The target is a DUF4316 domain-containing protein from Clostridium.

Target sequence: MSCENDEIQRRIDRMNEKIENANRIDEIISTTEAYTRTERHLEQHSDINEPDNIRHTKEIQEKRKRDVENLKNKIVFGETFGESEYENLLENYAATEEYIEKNSDNLDKNSLKSLKRKQENREEKMNELK

Starting minibinder: MRRERRREERRREVAEDLKLLAEVLGEIVKEIIKRIEEASDEEDAEDLMELLEEVIAIFKEKMERIVEDFLRA

Here is the predicted structure of the unmutated complex.
């Protein structure tokens, strides 16, 4: 029984999350700088720009705001932020069905029974949410 | 002189960038602190404190670089 492999994997996962958060912060900063430059450009050129160009530019600015909000939430809540409980259940359900289909001959009886019970619980929960 | 006006405009741009970045940093810090207060596991709370420290360090480095770039120009 080796708990050392579990500890090593946890350290690797923690390091990867730190790297991802550093990348997310870099993206927040560059997006904010682009937002500020574009706001100033709109202020300086609003009397010359065509209304359609102004509208398109404002749509870009709204997307930048949403992107920053999503990045902030991924830093605070982790990689899975933005996925609904239903979508997470559906994804896990489908992945487990594929695993059972590909590996059923190699699974012992108790493991297969446990997986099928998990699928029953997921299906019941998905029906409750929808 | 036009150079003096352009530097003043750039100063205002830098101040606006720093203001918005400080607001974003503040929002992230407040949410992390809220998560620390709500944590039921001490190990989770310690991980969140490390995240908080890292977020602050990265924002500080980037904002300092923005200021340094202005002062050097």
């Amino acid at each position: 029984m080796s708990c050392e492999n579990d500890e090593i994997q946890r350290r690797i996962d923690r390091m990867n999350e730190k790297i991802e958060n550093a990348n997310r912060i870099d993206e927040i900063i560059s997006t904010t700088e682009a937002y500020t430059r574009t706001e100033r450009h709109l202020e300086q050129h609003s009397d010359i720009n065509e209304p359609d160009n102004i509208r398109h530019t404002k749509e870009i600015q709204e997307k930048r705001k949403r992107d920053v909000e999503n990045l902030k939430n991924k830093i605070v809540f982790g990689e899975t932020f933005g996925e609904s409980e239903y979508e997470n259940l559906l994804e896990n359900y489908a992945a487990t069905e594929e695993y059972i289909e590909k590996n059923s001959d190699n699974l012992d009886k108790n493991s297969l029974k446990s997986l099928k019970r998990k699928q029953e619980n997921r299906e019941e929960k998905m029906n409750e949410l929808k | 002189m036009r150079r003096e006006r352009r530097r003043e405009e750039r100063r205002r741009e830098v101040a606006e960038d720093l203001k918005l970045l400080a607001e974003v940093l503040g929002e992230i810090v407040k949410e992390i602190i809220k998560r620390i207060e709500e944590a039921s596991d001490e190990e989770d709370a310690e991980d969140l404190m490390e995240l908080l420290e890292e977020v602050i360090a990265i924002f500080k480095e980037k904002m300092e670089r923005i200021v340094e770039d202005f002062l050097r120009a």

Every structure and outcome here is computed, and none comes from an experiment.

## Step 1: L21I+L51F

Once L21I+L51F is in the sequence, predicted affinity is far lower. In the starting design, our first parent, L21 rests against target I29 and T32, and L51 against target I75. The variant cannot be placed reliably, so we have no new contacts to explain the loss.

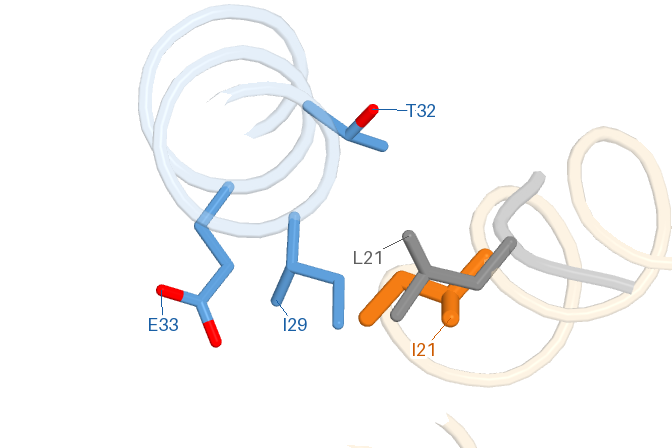
L21I beside target I29, T32 and E33, with the old side chain gray, the new one orange and target residues blue. These views use one predicted model apiece and draw its polar contacts as dashes; the text follows the consensus of the predictions, so the two can differ.

## Step 2: I32P+L51F

Compared with the parent, the binder carrying I32P+L51F shows a large loss of predicted affinity. The old side chains meet target V76 and I75, respectively; the variant has no dependable pose. Proline may disrupt the binder's first helix, but L51F appears in both losses, so we cannot separate their effects.

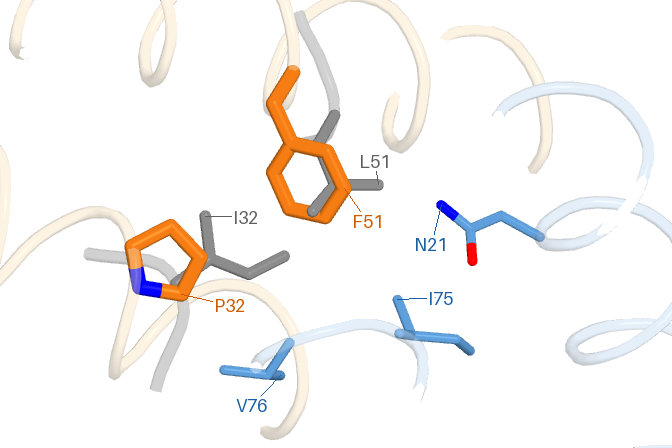
I32P and L51F near target N21, I75 and V76.

## Step 3: E53A+E54D

With E53A+E54D, the binder is expected to bind more tightly. On its second helix, position 53 has no lasting target contact before or after. The shorter D54 stays against target K18 and adds a salt bridge, which may outweigh packing lost at target V68 and I75. We carry both replacements into the new parent.

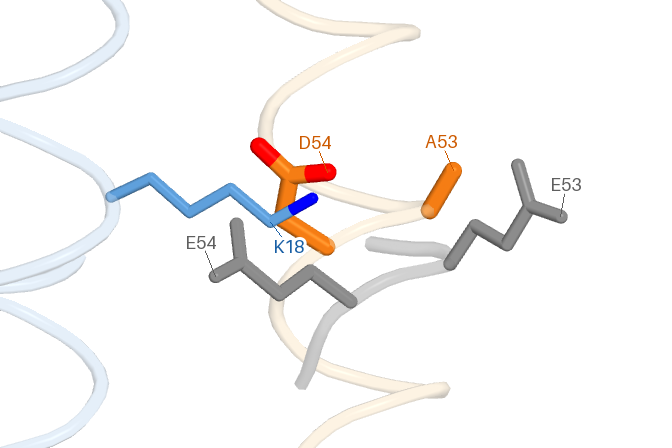
E53A and E54D with target K18.

## Step 4: E9R+L20F+D54N

For E9R+L20F+D54N, the model expects binding to fall. Binder position 9 stays peripheral, and F20 meets target T32 as leucine did. Neutral N54 loses the salt bridge to target K18, a plausible cause, though not an isolated one.

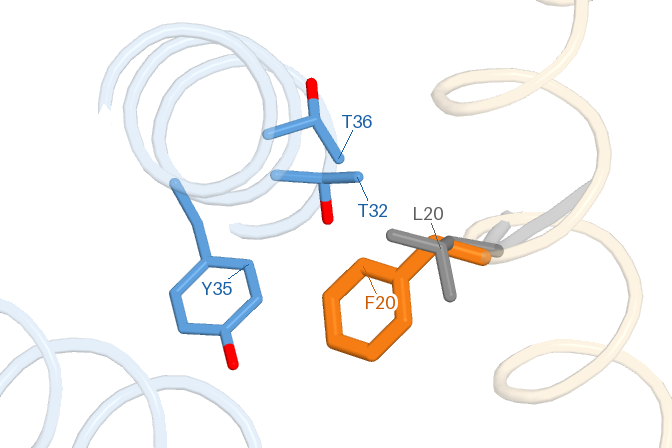
L20F beside target T32, Y35 and T36.

## Step 5: R12K+I28P

Next comes R12K+I28P, and the result is a far looser predicted binder, with no trustworthy pose. In the parent, R12 only grazes target R40, while binder I28 sits against target K72 and I75. Proline lacks the backbone hydrogen a helix needs, making it the likelier culprit.

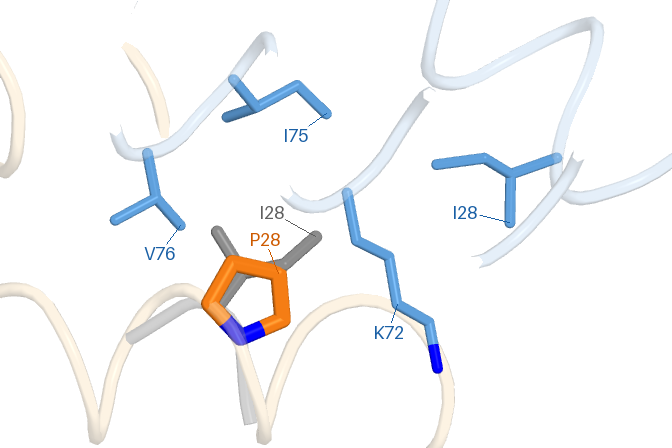
Binder I28P among target I28, K72, I75 and V76.

## Step 6: D47V+K62S

Introducing D47V+K62S decreases predicted affinity. Binder position 47 has only a faint contact with target R14 to lose. Binder K62, however, lies along target I25, D26 and I29, pairing its charge with D26. Short, neutral serine keeps only the I29 contact, which probably explains the decline.

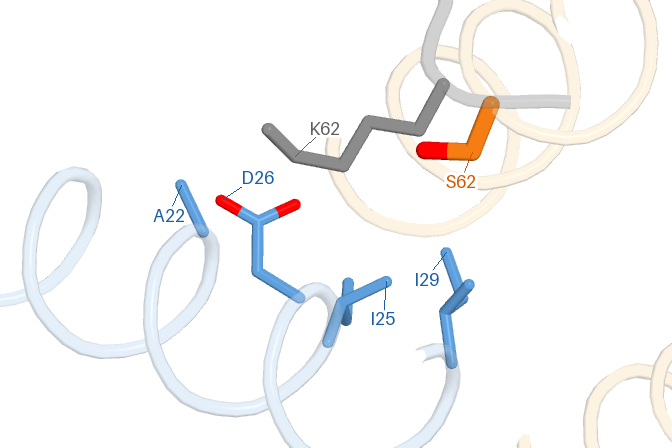
K62S facing target A22, I25, D26 and I29.

## Step 7: E16L+D54E+I58F

Once E16L+D54E+I58F is in place, predicted affinity is about the same, and we keep the parent. Each position retains its target partners: 16 meets T36, 54 bridges to K18, and 58 covers A22 and I25. Apparently either acidic side chain can serve at 54.

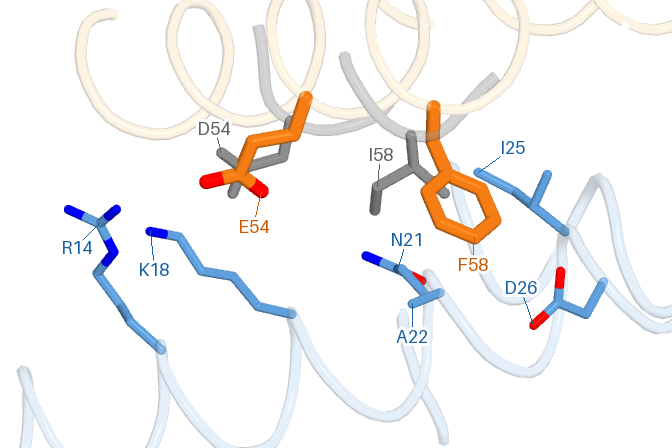
I58F and D54E with target K18, A22, I25 and their neighbors.

## Step 8: R12K

Against the parent, the binder carrying R12K shows essentially no change in predicted affinity, and is not adopted. Both side chains merely brush target R40, and binder E13 loses its bridge to that residue without evident cost. This points more firmly to proline in step 5.

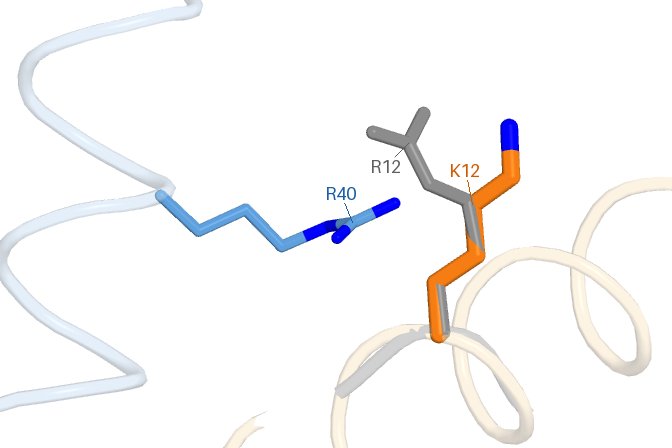
R12K near target R40, with the old binder laid onto the new pose.

## Step 9: R12A+E31K+V55A

With R12A+E31K+V55A, the binder is expected to bind much less tightly. The parent's E31 leans on target V76, while its R12 and V55 make only light contacts. Reversing a charge or shrinking a hydrophobic side chain could matter, but without a reliable pose the cause stays open.

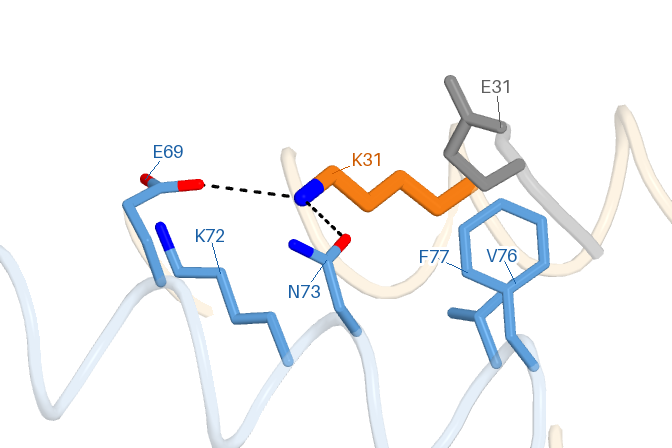
E31K near target K72, V76 and F77.

## Step 10: E9F+R35T+K62R

For E9F+R35T+K62R, the model expects binding to hold, so the parent stays. Binder F9 remains marginal, and T35 gives up a hydrogen bond to the backbone of target V76, perhaps offset by regained packing at target V68 and I75. Notice that R62, unlike serine, preserves the bridge to target D26.

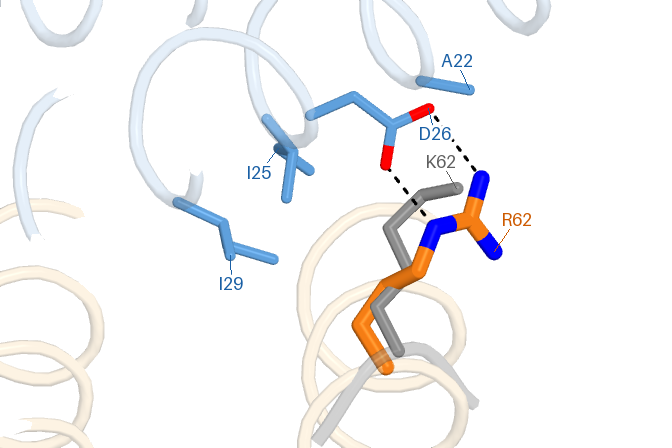
K62R facing target A22, I25, D26 and I29.

## Step 11: L21A

Now we evaluate L21A alone, and the result is a looser predicted binder. Leucine fills the space against target I29 and T32, whereas alanine scarcely reaches I29. Other contacts rearrange too, including a lost hydrogen bond to target T36. This site seems to need hydrophobic bulk.

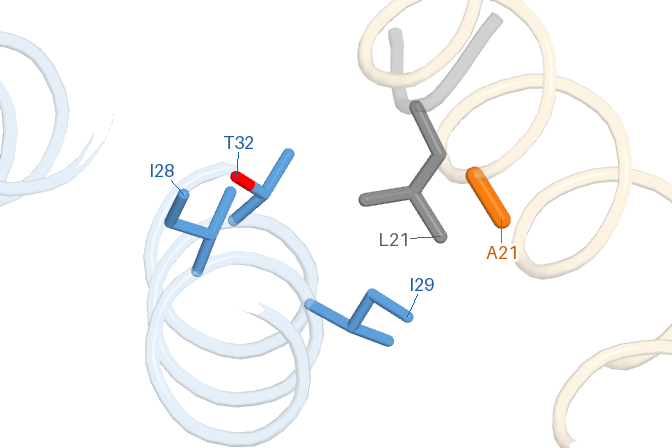
L21A beside target I28, I29 and T32.

## Step 12: E9H+D17Q+L21F

Introducing E9H+D17Q+L21F sharply decreases predicted affinity. Binder H9 hardly engages the target, and Q17 trades bonds with target T36 and R37 for a hydrogen bond to E33. Binder F21 keeps leucine's partners, but E16 leaves target T36. The larger ring may fit poorly, though the contacts do not settle this.

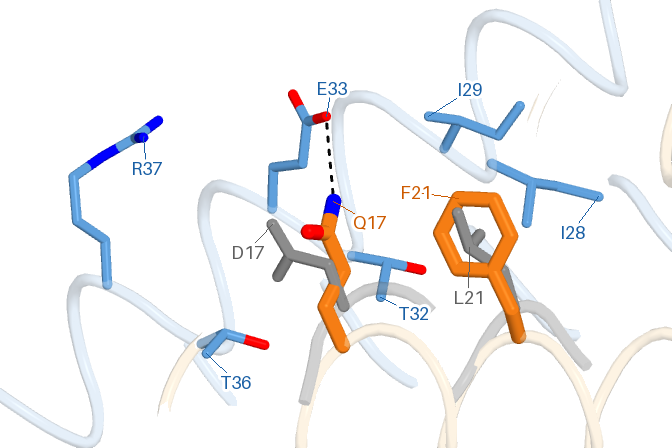
D17Q and L21F with target I29, T32, E33, T36 and R37.

## Step 13: D17V

Once D17V is in the sequence, predicted affinity is higher. Aspartate bonds with target T36 and R37 but sits close to the target's negative E33. Valine gives up those bonds while still nestling against E33 and T36. Relief from repulsion, and easier burial, probably outweigh the sacrifice. This becomes our parent.

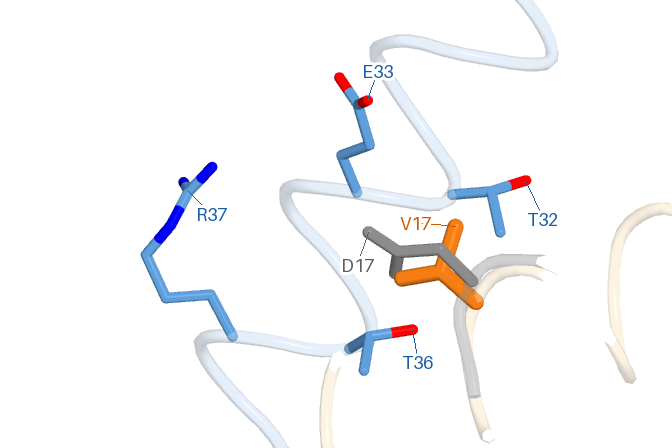
D17V among target T32, E33, T36 and R37.

## Step 14: V17R+R35Y

Compared with the parent, the binder carrying V17R+R35Y shows a large loss of predicted affinity. Binder R17 gains a salt bridge to target E33, while Y35 lies on target V76 and F77 without arginine's hydrogen bond. The whole binder shifts and loses packing at target T36 and R40, which may cost more than the bridge provides.

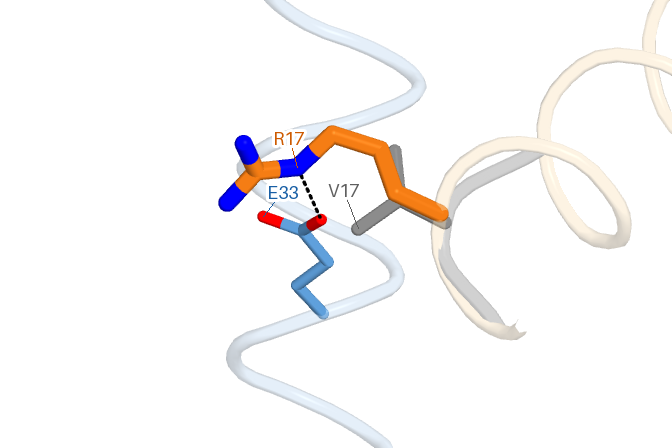
V17R near target E33, with the old binder laid onto the new pose.

## Step 15: E13K+V55A

With E13K+V55A, the binder is expected to bind far less tightly. Binder position 13 moves from target R40 to R37, now setting positive against positive, and A55 largely withdraws from target I25. Either could hurt; this is the second large loss involving V55A.

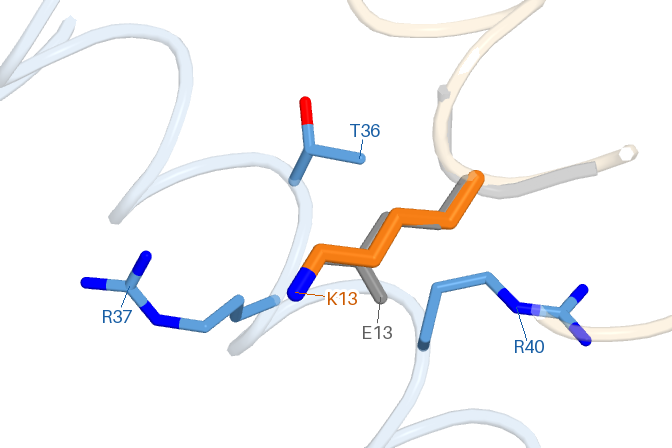
E13K beside target T36, R37 and R40.

## Step 16: R12K+V24I+I58G

For R12K+V24I+I58G, the model expects binding to rise. The larger binder I24 keeps target I28 and K72 and also reaches V68, while K12 eases away from the like charge of target R40. Binder G58 surrenders most of its packing, but neighboring F59 gains target I28. Better filling and less repulsion may both contribute, and all three replacements go forward.

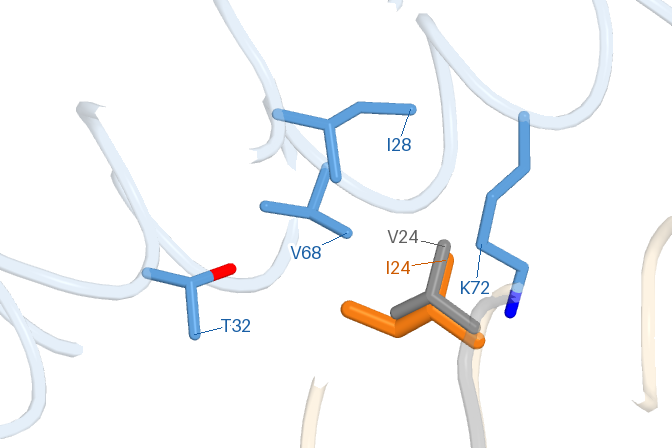
V24I among target I28, T32, V68 and K72.

## Step 17: E50V

Here we evaluate E50V, and the binder is predicted to be about as tight as the parent, which we retain. Valine loses both packing and a salt bridge with target K18, but binder D54 picks up the bridge. One acidic partner appears sufficient.

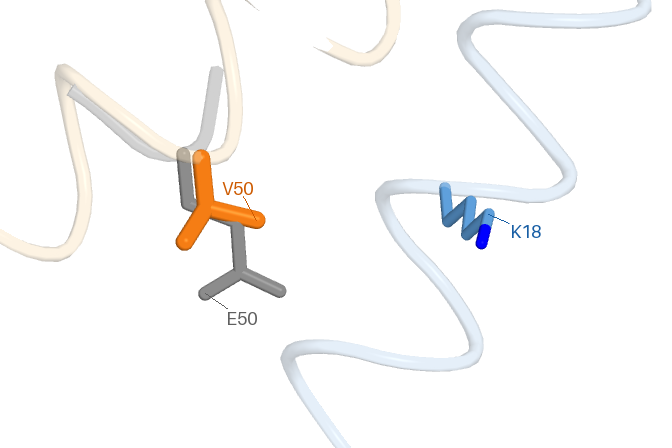
E50V with target K18.

## Step 18: E31Q+D54E+R65K

Introducing E31Q+D54E+R65K leaves predicted affinity about unchanged, and the parent stands. Binder Q31 keeps target V76 but releases F77, and position 65 still has no stable partner. Binder E54 packs against and bridges to target K18 as E50 loses its packing there, so the changes may simply balance.

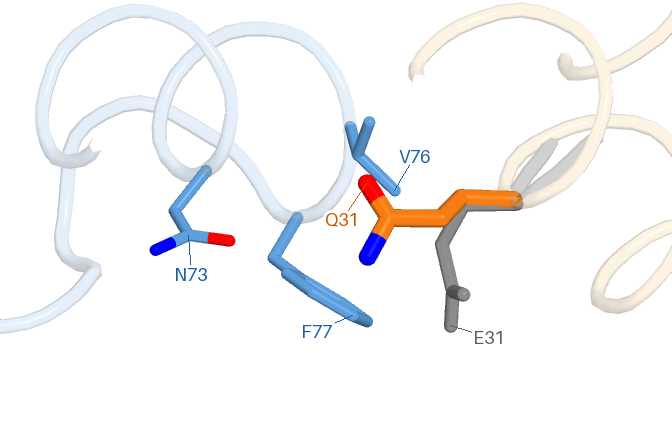
E31Q near target N73, V76 and F77.

## What the predictions favor

The best design comes from step 16. It carries R12K+D17V+V24I+E53A+E54D+I58G and is predicted to bind far better than the start, with a confidently modelled interface.

Final sequence: MRRERRREERRKEVAEVLKLLAEILGEIVKEIIKRIEEASDEEDAEDLMELLADVIAGFKEKMERIVEDFLRA

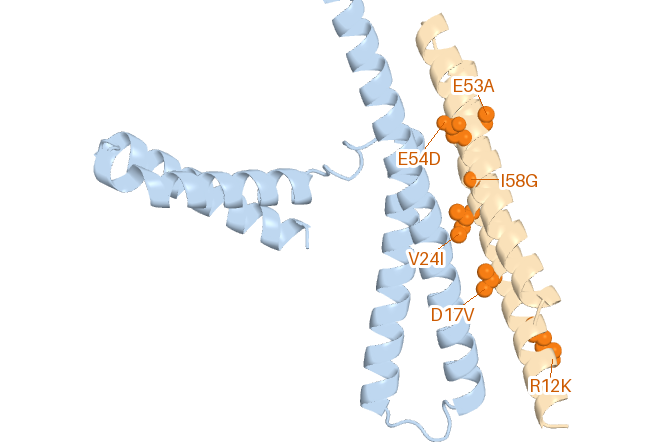
The final complex, with the target pale blue, the binder pale orange and side chains that differ from the start as orange spheres.

The predictions favor a hydrophobic stripe along the binder's first helix: V17, L20, L21, I24, I28 and I32. It covers the target's helical faces from I28 to T36 and from V68 to V76, helped by binder F59. The cleanest evidence supports valine over aspartate at 17 and leucine over alanine at 21; isoleucine at 24 succeeds as part of a group.

Around that stripe, the model prefers complementary charges: glutamate at binder 13 for target R37 and R40, an acid at 50 or 54 for target K18, and lysine or arginine at 62 for target D26. Binder positions 16 and 58 appear tolerant.

The predictions argue against proline in the first helix, positive charge at binder 13, 17 or 31, replacing leucine at 21, phenylalanine at 51 and alanine at 55, although most of these warnings rest on combined replacements. Overall, they favor snug aliphatic side chains in the center and matching charges at the edges.